# Reshaping a minibinder against TusD

The target is the sulfurtransferase complex subunit TusD, from the Alteromonas/Salinimonas group.

Target sequence: MAHYSILITSPPIEDAGIHTAQQFARALPAQGHVLDNVFFYGAGVLNANALSQPASDETFPYQRWQLVQSETECRLIVCITAALKRGIVGEAEALENGDSQYNLKAPFEQAGLGEFFSALHNCNHLVQF

Starting minibinder sequence: MSVREKLKRGENVVVYTREELLDFLEYNREQLEYEIKSGESRDYDALRGVREEIARTRAELAQ

Modelled complex:
Amino acid sequence: MAHYSILITSPPIEDAGIHTAQQFARALPAQGHVLDNVFFYGAGVLNANALSQPASDETFPYQRWQLVQSETECRLIVCITAALKRGIVGEAEALENGDSQYNLKAPFEQAGLGEFFSALHNCNHLVQF
Amino acid sequence: MSVREKLKRGENVVVYTREELLDFLEYNREQLEYEIKSGESRDYDALRGVREEIARTRAELAQ
Repeated sequence: MAHYSILITSPPIEDAGIHTAQQFARALPAQGHVLDNVFFYGAGVLNANALSQPASDETFPYQRWQLVQSETECRLIVCITAALKRGIVGEAEALENGDSQYNLKAPFEQAGLGEFFSALHNCNHLVQF
Repeated sequence: MSVREKLKRGENVVVYTREELLDFLEYNREQLEYEIKSGESRDYDALRGVREEIARTRAELAQ
């Protein structure tokens, strides 16, 4: 049994790596491993955009992350600063700006990049996509 | 090929060992320092966090 963390830096669209990452994550419990965290940074934060719709995909990358979370019980953690820079806005940030619309929703949560580095102390393996 | 070299090439990376983790952390520290110096980032908390974890990892490897 090993504890895994996954770092996603790839966008959800035009990069086959996200599908591979989701397949990898979903396979861990069947192999007797634990997925603790999936952390989204850089362009990877676009994976958490609740408004995204793939142009031709029979399944949505966004829905597949929801399946990953429900099947593995991992935390889906989005870097706050990277998200805001790319228009991924949580409810609290929207309210502070006088907006009623936001596109970062549960099960995705926010944290700083410093928290990600600290969490690596407790994992056995890290995989970056 | 090392973790650092894969990161430079934009390839997927697997970190299995503390030595590989150190490579991963050092690369990310370098990128954060560059972004802060260039004015592209002000995420000093991230830089502090990565530096602390580097120090922790180095201590583990020295034992």

Every structure and binding outcome here was predicted by computation, and none was measured.

## Round 1: V13A

Binder Val13, a strand residue hydrogen-bonded backbone to backbone with target Gln128, became alanine. The variant ranked far worse than the starting design, which remained the reference. It could not be placed reliably on TusD. Alanine favors strands less than valine does, so the substitution may have loosened the segment that pairs with the target.

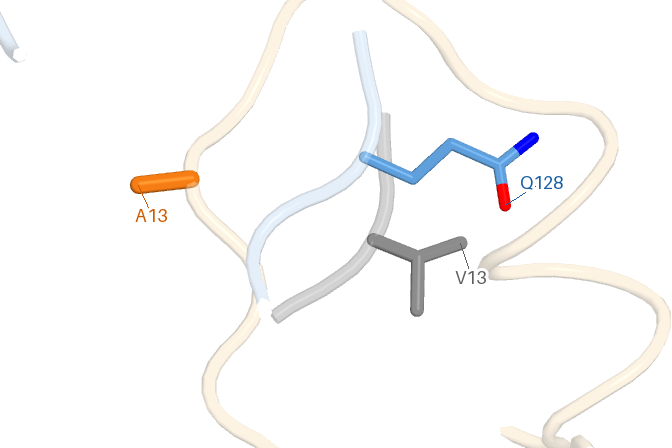
V13A laid onto the starting pose near target Gln128, with the old side chain gray, the new one orange and target residues blue. In every panel, a dashed line is a polar contact in that particular model; some don't hold up in repeat predictions, and the text doesn't count them.

## Round 2: Q31R

Arginine replaced Gln31, which had no consistent target contact from its place on the binder's second helix. The predicted gain was large, and this design became the reference. Arg31 hydrogen-bonded to target Tyr41, and neighboring binder Leu32 settled against target Phe117. The longer side chain probably reached a partner that glutamine could not hold.

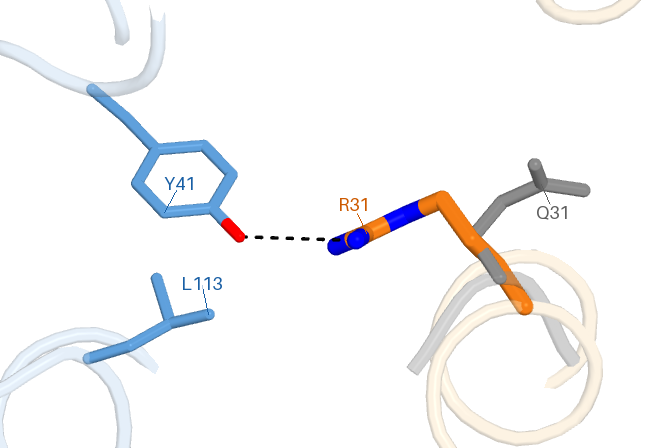
Q31R with target Tyr41 and Leu113.

## Round 3: D43F

Asp43, in a binder loop that grazed target Thr81 and Leu113, was changed to phenylalanine. This ranked far worse and was dropped. The ring only brushed target Tyr41, and binder Arg31 lost its hydrogen bond to that residue. Phenylalanine may have disturbed a useful polar contact while offering little packing in return.

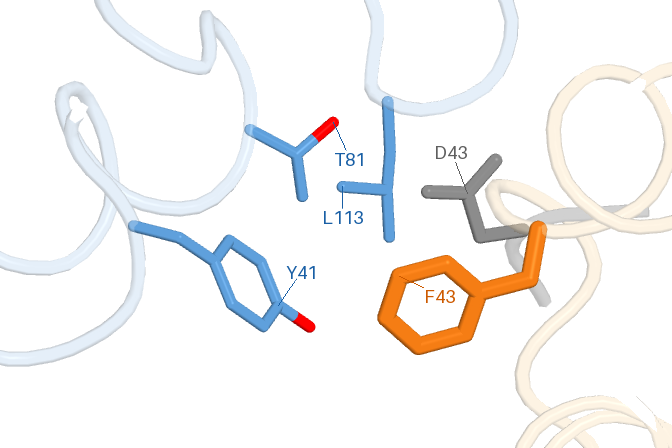
D43F with target Tyr41, Thr81 and Leu113.

## Round 4: R56A

On the binder's third helix, Arg56 lay against target His121 and was trimmed to alanine. The ranking hardly moved, so the reference stood. Ala56 kept only a faint contact with the histidine, while binder Glu53 gained a hydrogen bond to it, perhaps compensating for the lost packing.

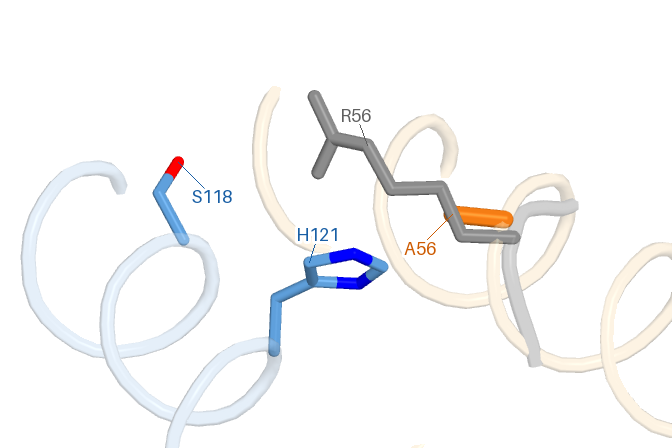
R56A with target Ser118 and His121.

## Round 5: E53Q

Glutamine replaced binder Glu53, which rested against target Phe117 and His121 and hydrogen-bonded to the His121 backbone. The result was a predicted loss, and glutamate stayed. Gln53 kept the packing and added target Ser118, but lacked the backbone bond. That bond, or the negative charge, seems to have mattered more than the extra contact.

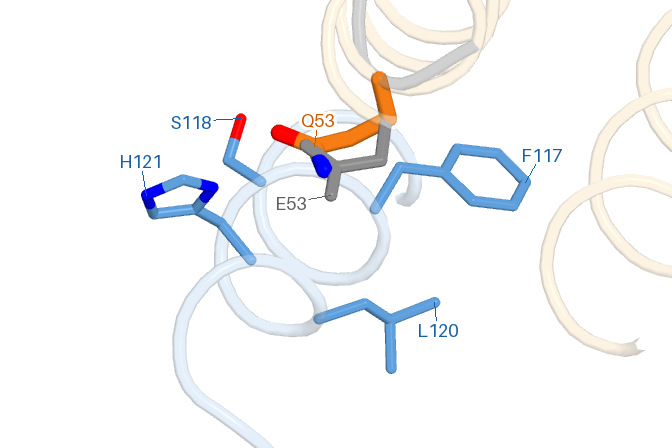
E53Q with target Phe117, Ser118, Leu120 and His121.

## Round 6: L7V

Leu7, on the binder's first helix and in marginal contact with target Gln128, was shortened to valine. This variant was expected to be a much weaker binder and was set aside. Val7 made the same glancing contact, so the interface does not explain the loss. Valine's poorer fit to helices may have affected the binder's own fold.

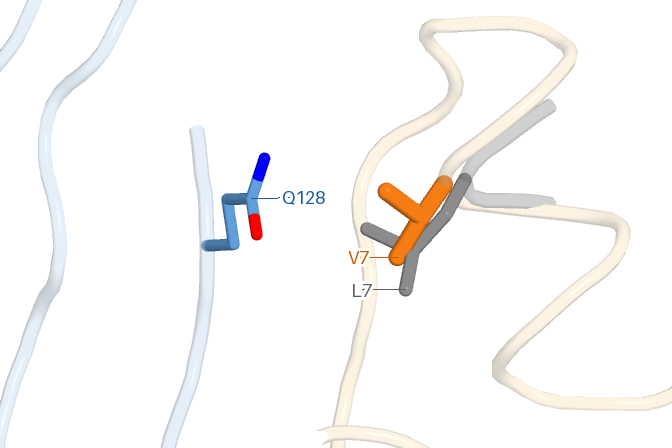
Binder L7V with target Gln128.

## Round 7: V14L/L21Y

Binder Val14, on the strand against target Val127, became leucine, while Leu21, on the second helix against target Leu120, became tyrosine. Together they ranked far worse, and neither was kept. Both new residues retained their partners, and binder Glu53 gained a hydrogen bond to target His121. However, binder Phe24 lost target Phe116 and Leu120, and binder Leu32 lost target Phe117. Added bulk may have shifted the second helix, though neither substitution can be singled out.

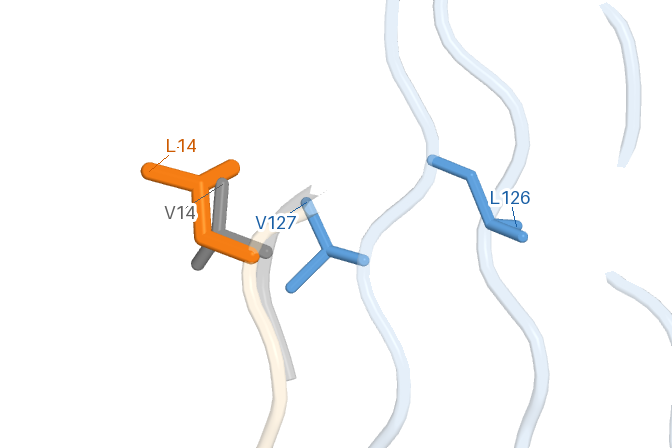
V14L with target Leu126 and Val127.

## Round 8: F24W

Tryptophan took the place of binder Phe24, which sat among target Leu7, Phe116, Leu120 and Leu126. The design ranked better and became the reference. Trp24 kept those partners, reached target Phe117 and hydrogen-bonded to target Gln128. Binder Glu60 also gained a hydrogen bond to target His121. The larger ring likely filled this hydrophobic site more fully, and it carries an NH donor that phenylalanine lacks.

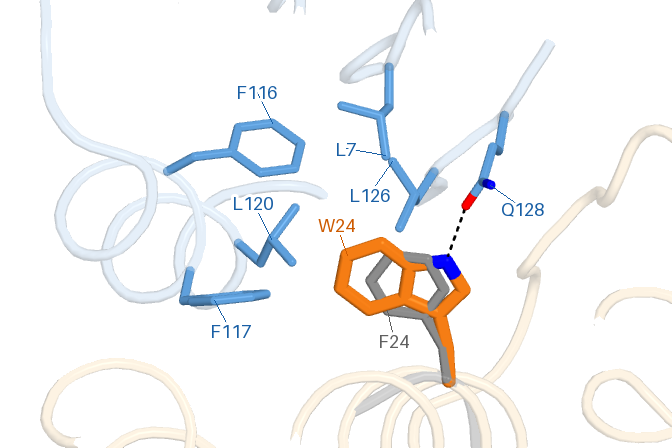
F24W with target Leu7, Phe116, Phe117, Leu120, Leu126 and Gln128.

## Round 9: L25E/E40D

Binder Leu25, which leaned on target Phe117, became glutamate, and loop residue Glu40, just touching target Lys85, became aspartate. A large predicted loss ruled out the pair. Glu25 merely skimmed target His121, and Asp40 stayed peripheral. Binder Trp24 lost target Leu7, while binder Glu53 gained packing with target Ser118 but lost its bond to the His121 backbone. Placing a charge beside a hydrophobic patch is a plausible cause, but L25E was not tested alone.

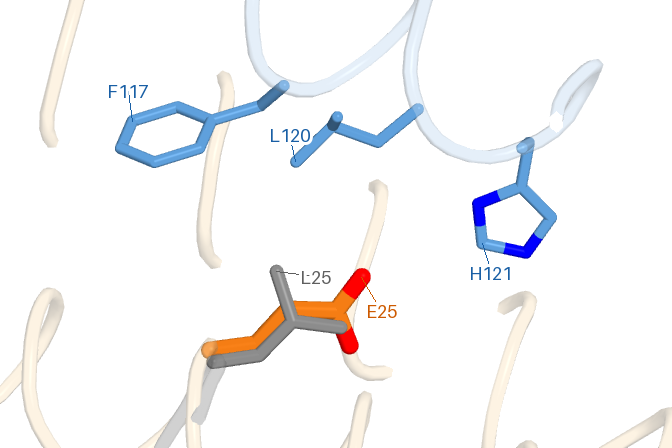
L25E with target Phe117, Leu120 and His121.

## Round 10: L21V

Binder Leu21, only lightly touching target Leu120 in this reference, was changed to valine. The variant ranked far worse, so leucine remained. Val21 packed against target Leu126, leaving no obvious explanation in the contacts. A side chain branched so close to the backbone may have suited the helix poorly.

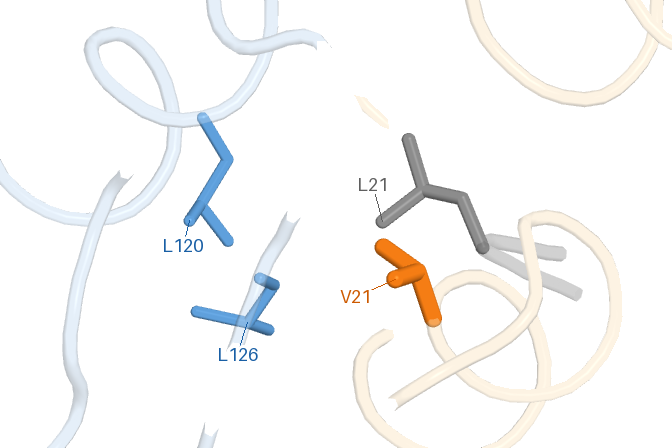
L21V with target Leu120 and Leu126.

## Round 11: N12I/Y16N

These substitutions flanked the binder's strand. Asn12, resting on target Phe129, became isoleucine, and Tyr16, which packed against target His125 and bonded to it through its own backbone, became asparagine. The combination was expected to be a stronger binder and was carried forward. Ile12 still met the phenylalanine, and Asn16 both packed against and hydrogen-bonded to the histidine. A greasier partner for the former or a compact polar partner for the latter could explain the gain.

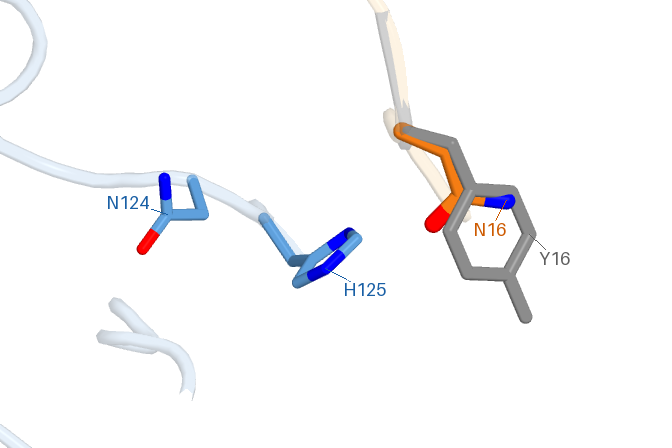
Y16N with target Asn124 and His125.

## Round 12: E53Y

Binder Glu53, still against target Phe117 and His121 and bonded to the latter's backbone, was swapped for tyrosine. The predicted loss was large, and the reference held. Tyr53 kept the packing without the bond. Binder Asn28 and Leu32 came off target Phe117, and binder Arg18 lost its hydrogen bond to the backbone of target Cys123. The bulky ring apparently unsettled the interface well beyond its own site.

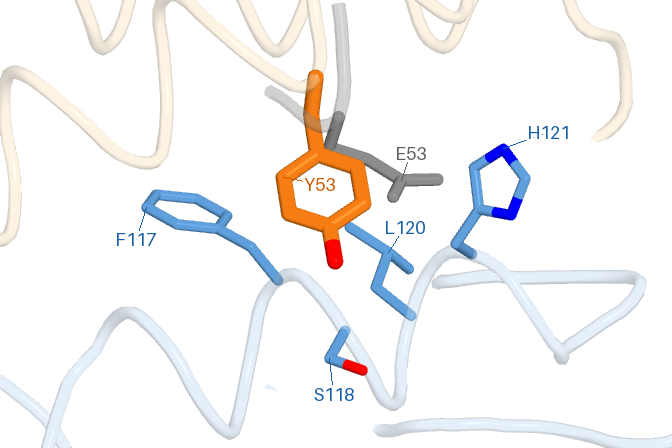
E53Y with target Phe117, Ser118, Leu120 and His121.

## Round 13: V15F

Phenylalanine replaced binder Val15, which packed against target Leu126 and paired with its backbone. The design ranked far worse and was discarded. Phe15 preserved those interactions and added packing and a backbone-mediated bond with target His125. Meanwhile, binder Glu53 traded its bond to the backbone of target His121 for one to the side chain. The contacts do not clearly account for so large a loss, though the ring may have crowded the binder's core.

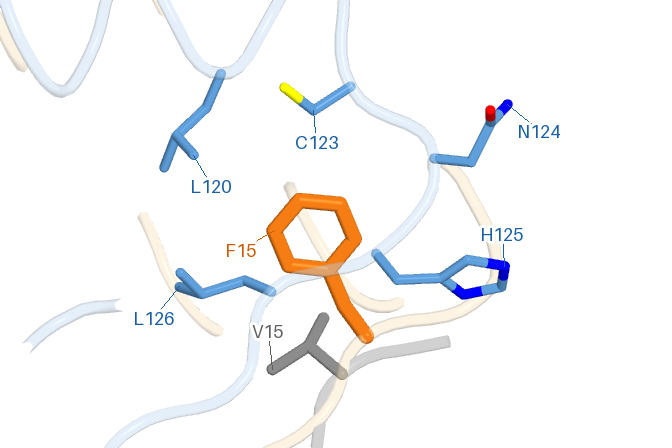
V15F with target Leu120, Cys123, Asn124, His125 and Leu126.

## Round 14: A46D

Ala46, on the binder's third helix against target Leu113, became aspartate. Predicted binding was essentially unchanged, and alanine was retained. Asp46 kept the packing and hydrogen-bonded to the backbones of target Leu113 and Gly114. The cost of stripping water from the carboxylate may have offset the new bonds.

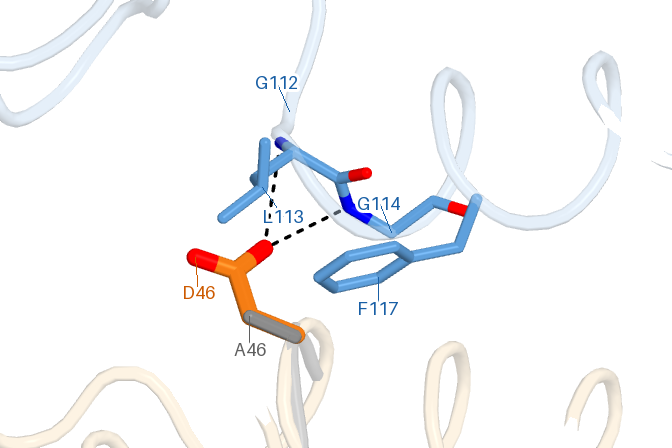
A46D with target Gly112, Leu113, Gly114 and Phe117.

## Round 15: E40I

Binder Glu40, at the fringe of the interface near target Lys85, was changed to isoleucine. It ranked about level with the reference and was not adopted. Ile40 likewise only grazed the lysine, suggesting that the negative charge had contributed little.

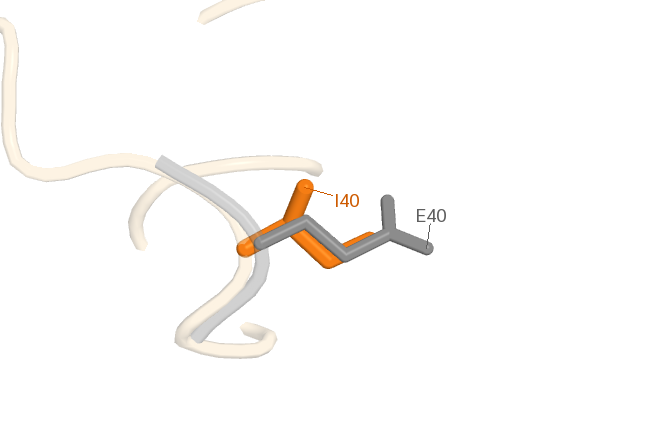
E40I, with no target residue close enough to be drawn.

## Round 16: E53L

Leucine was tried at binder Glu53, the residue bonded to the backbone of target His121 and packed against it and Phe117. This was expected to be a weaker binder, so glutamate stayed. Leu53 kept both packing partners, but its side chain could not hydrogen-bond, and binder Asn28 lost target Phe117. As with glutamine and tyrosine, packing alone seemed unable to replace glutamate's bond or charge.

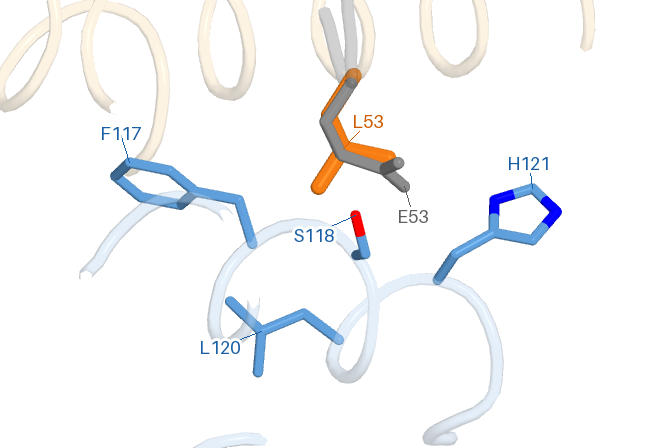
E53L with target Phe117, Ser118, Leu120 and His121.

## Round 17: I12T

Binder Ile12, lying against target Phe129, became threonine. The ranking was much the same, and isoleucine was kept. Thr12 maintained the contact, so a strongly hydrophobic residue appears unnecessary here. This hints that Y16N mattered in round 11, although it was never isolated.

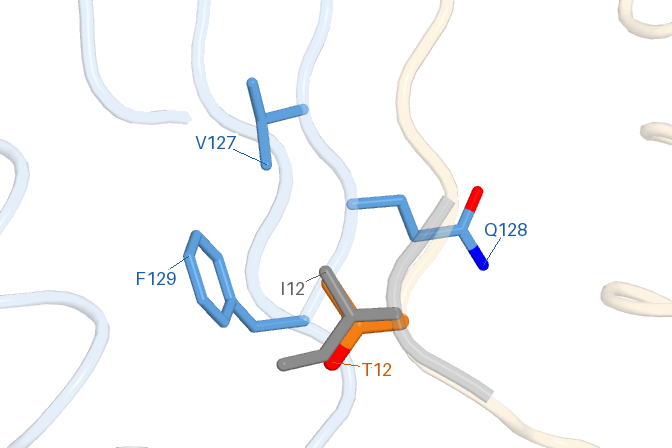
I12T with target Val127, Gln128 and Phe129.

## The best design

The best design carried N12I/Y16N/F24W/Q31R. It ranked far better than the start, and its interface was predicted with confidence.

Final sequence: MSVREKLKRGEIVVVNTREELLDWLEYNRERLEYEIKSGESRDYDALRGVREEIARTRAELAQ

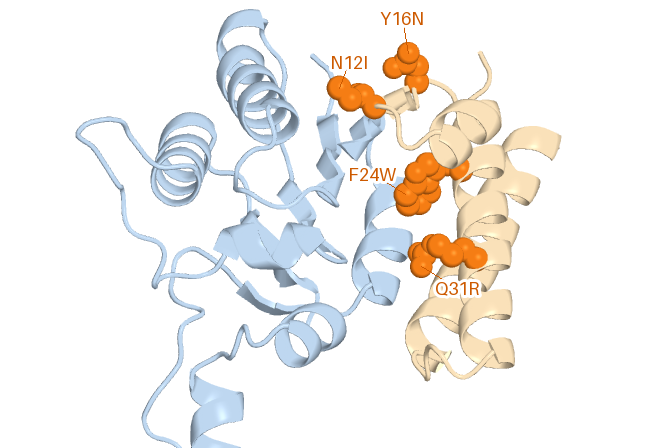
The final complex, with TusD pale blue, the binder pale orange and the side chains that differ from the start as orange spheres.

## What TusD wants from a binder

The predictions favor a binder strand that pairs with the backbone of target Leu126 and Gln128. Valine suited binder positions 13 and 15, where alanine and phenylalanine, respectively, brought large predicted losses. At the strand's ends, isoleucine or threonine at 12 went well with asparagine at 16.

Beside the strand, the models favor hydrophobic cover for the target patch around Phe116, Phe117 and Leu120, supplied by binder Trp24 with leucines at 21, 25 and 32. Polar anchors complete the site: binder Arg31 reaching target Tyr41, and binder Glu53 bonding to the backbone of target His121.

Binder positions 40, 46 and 56 tolerated the single substitutions tried, without a predicted gain. The predictions argue against aromatic bulk at 15, 43 and 53, against valine in place of the helical leucines at 7 and 21, and, less certainly, against a charge at 25.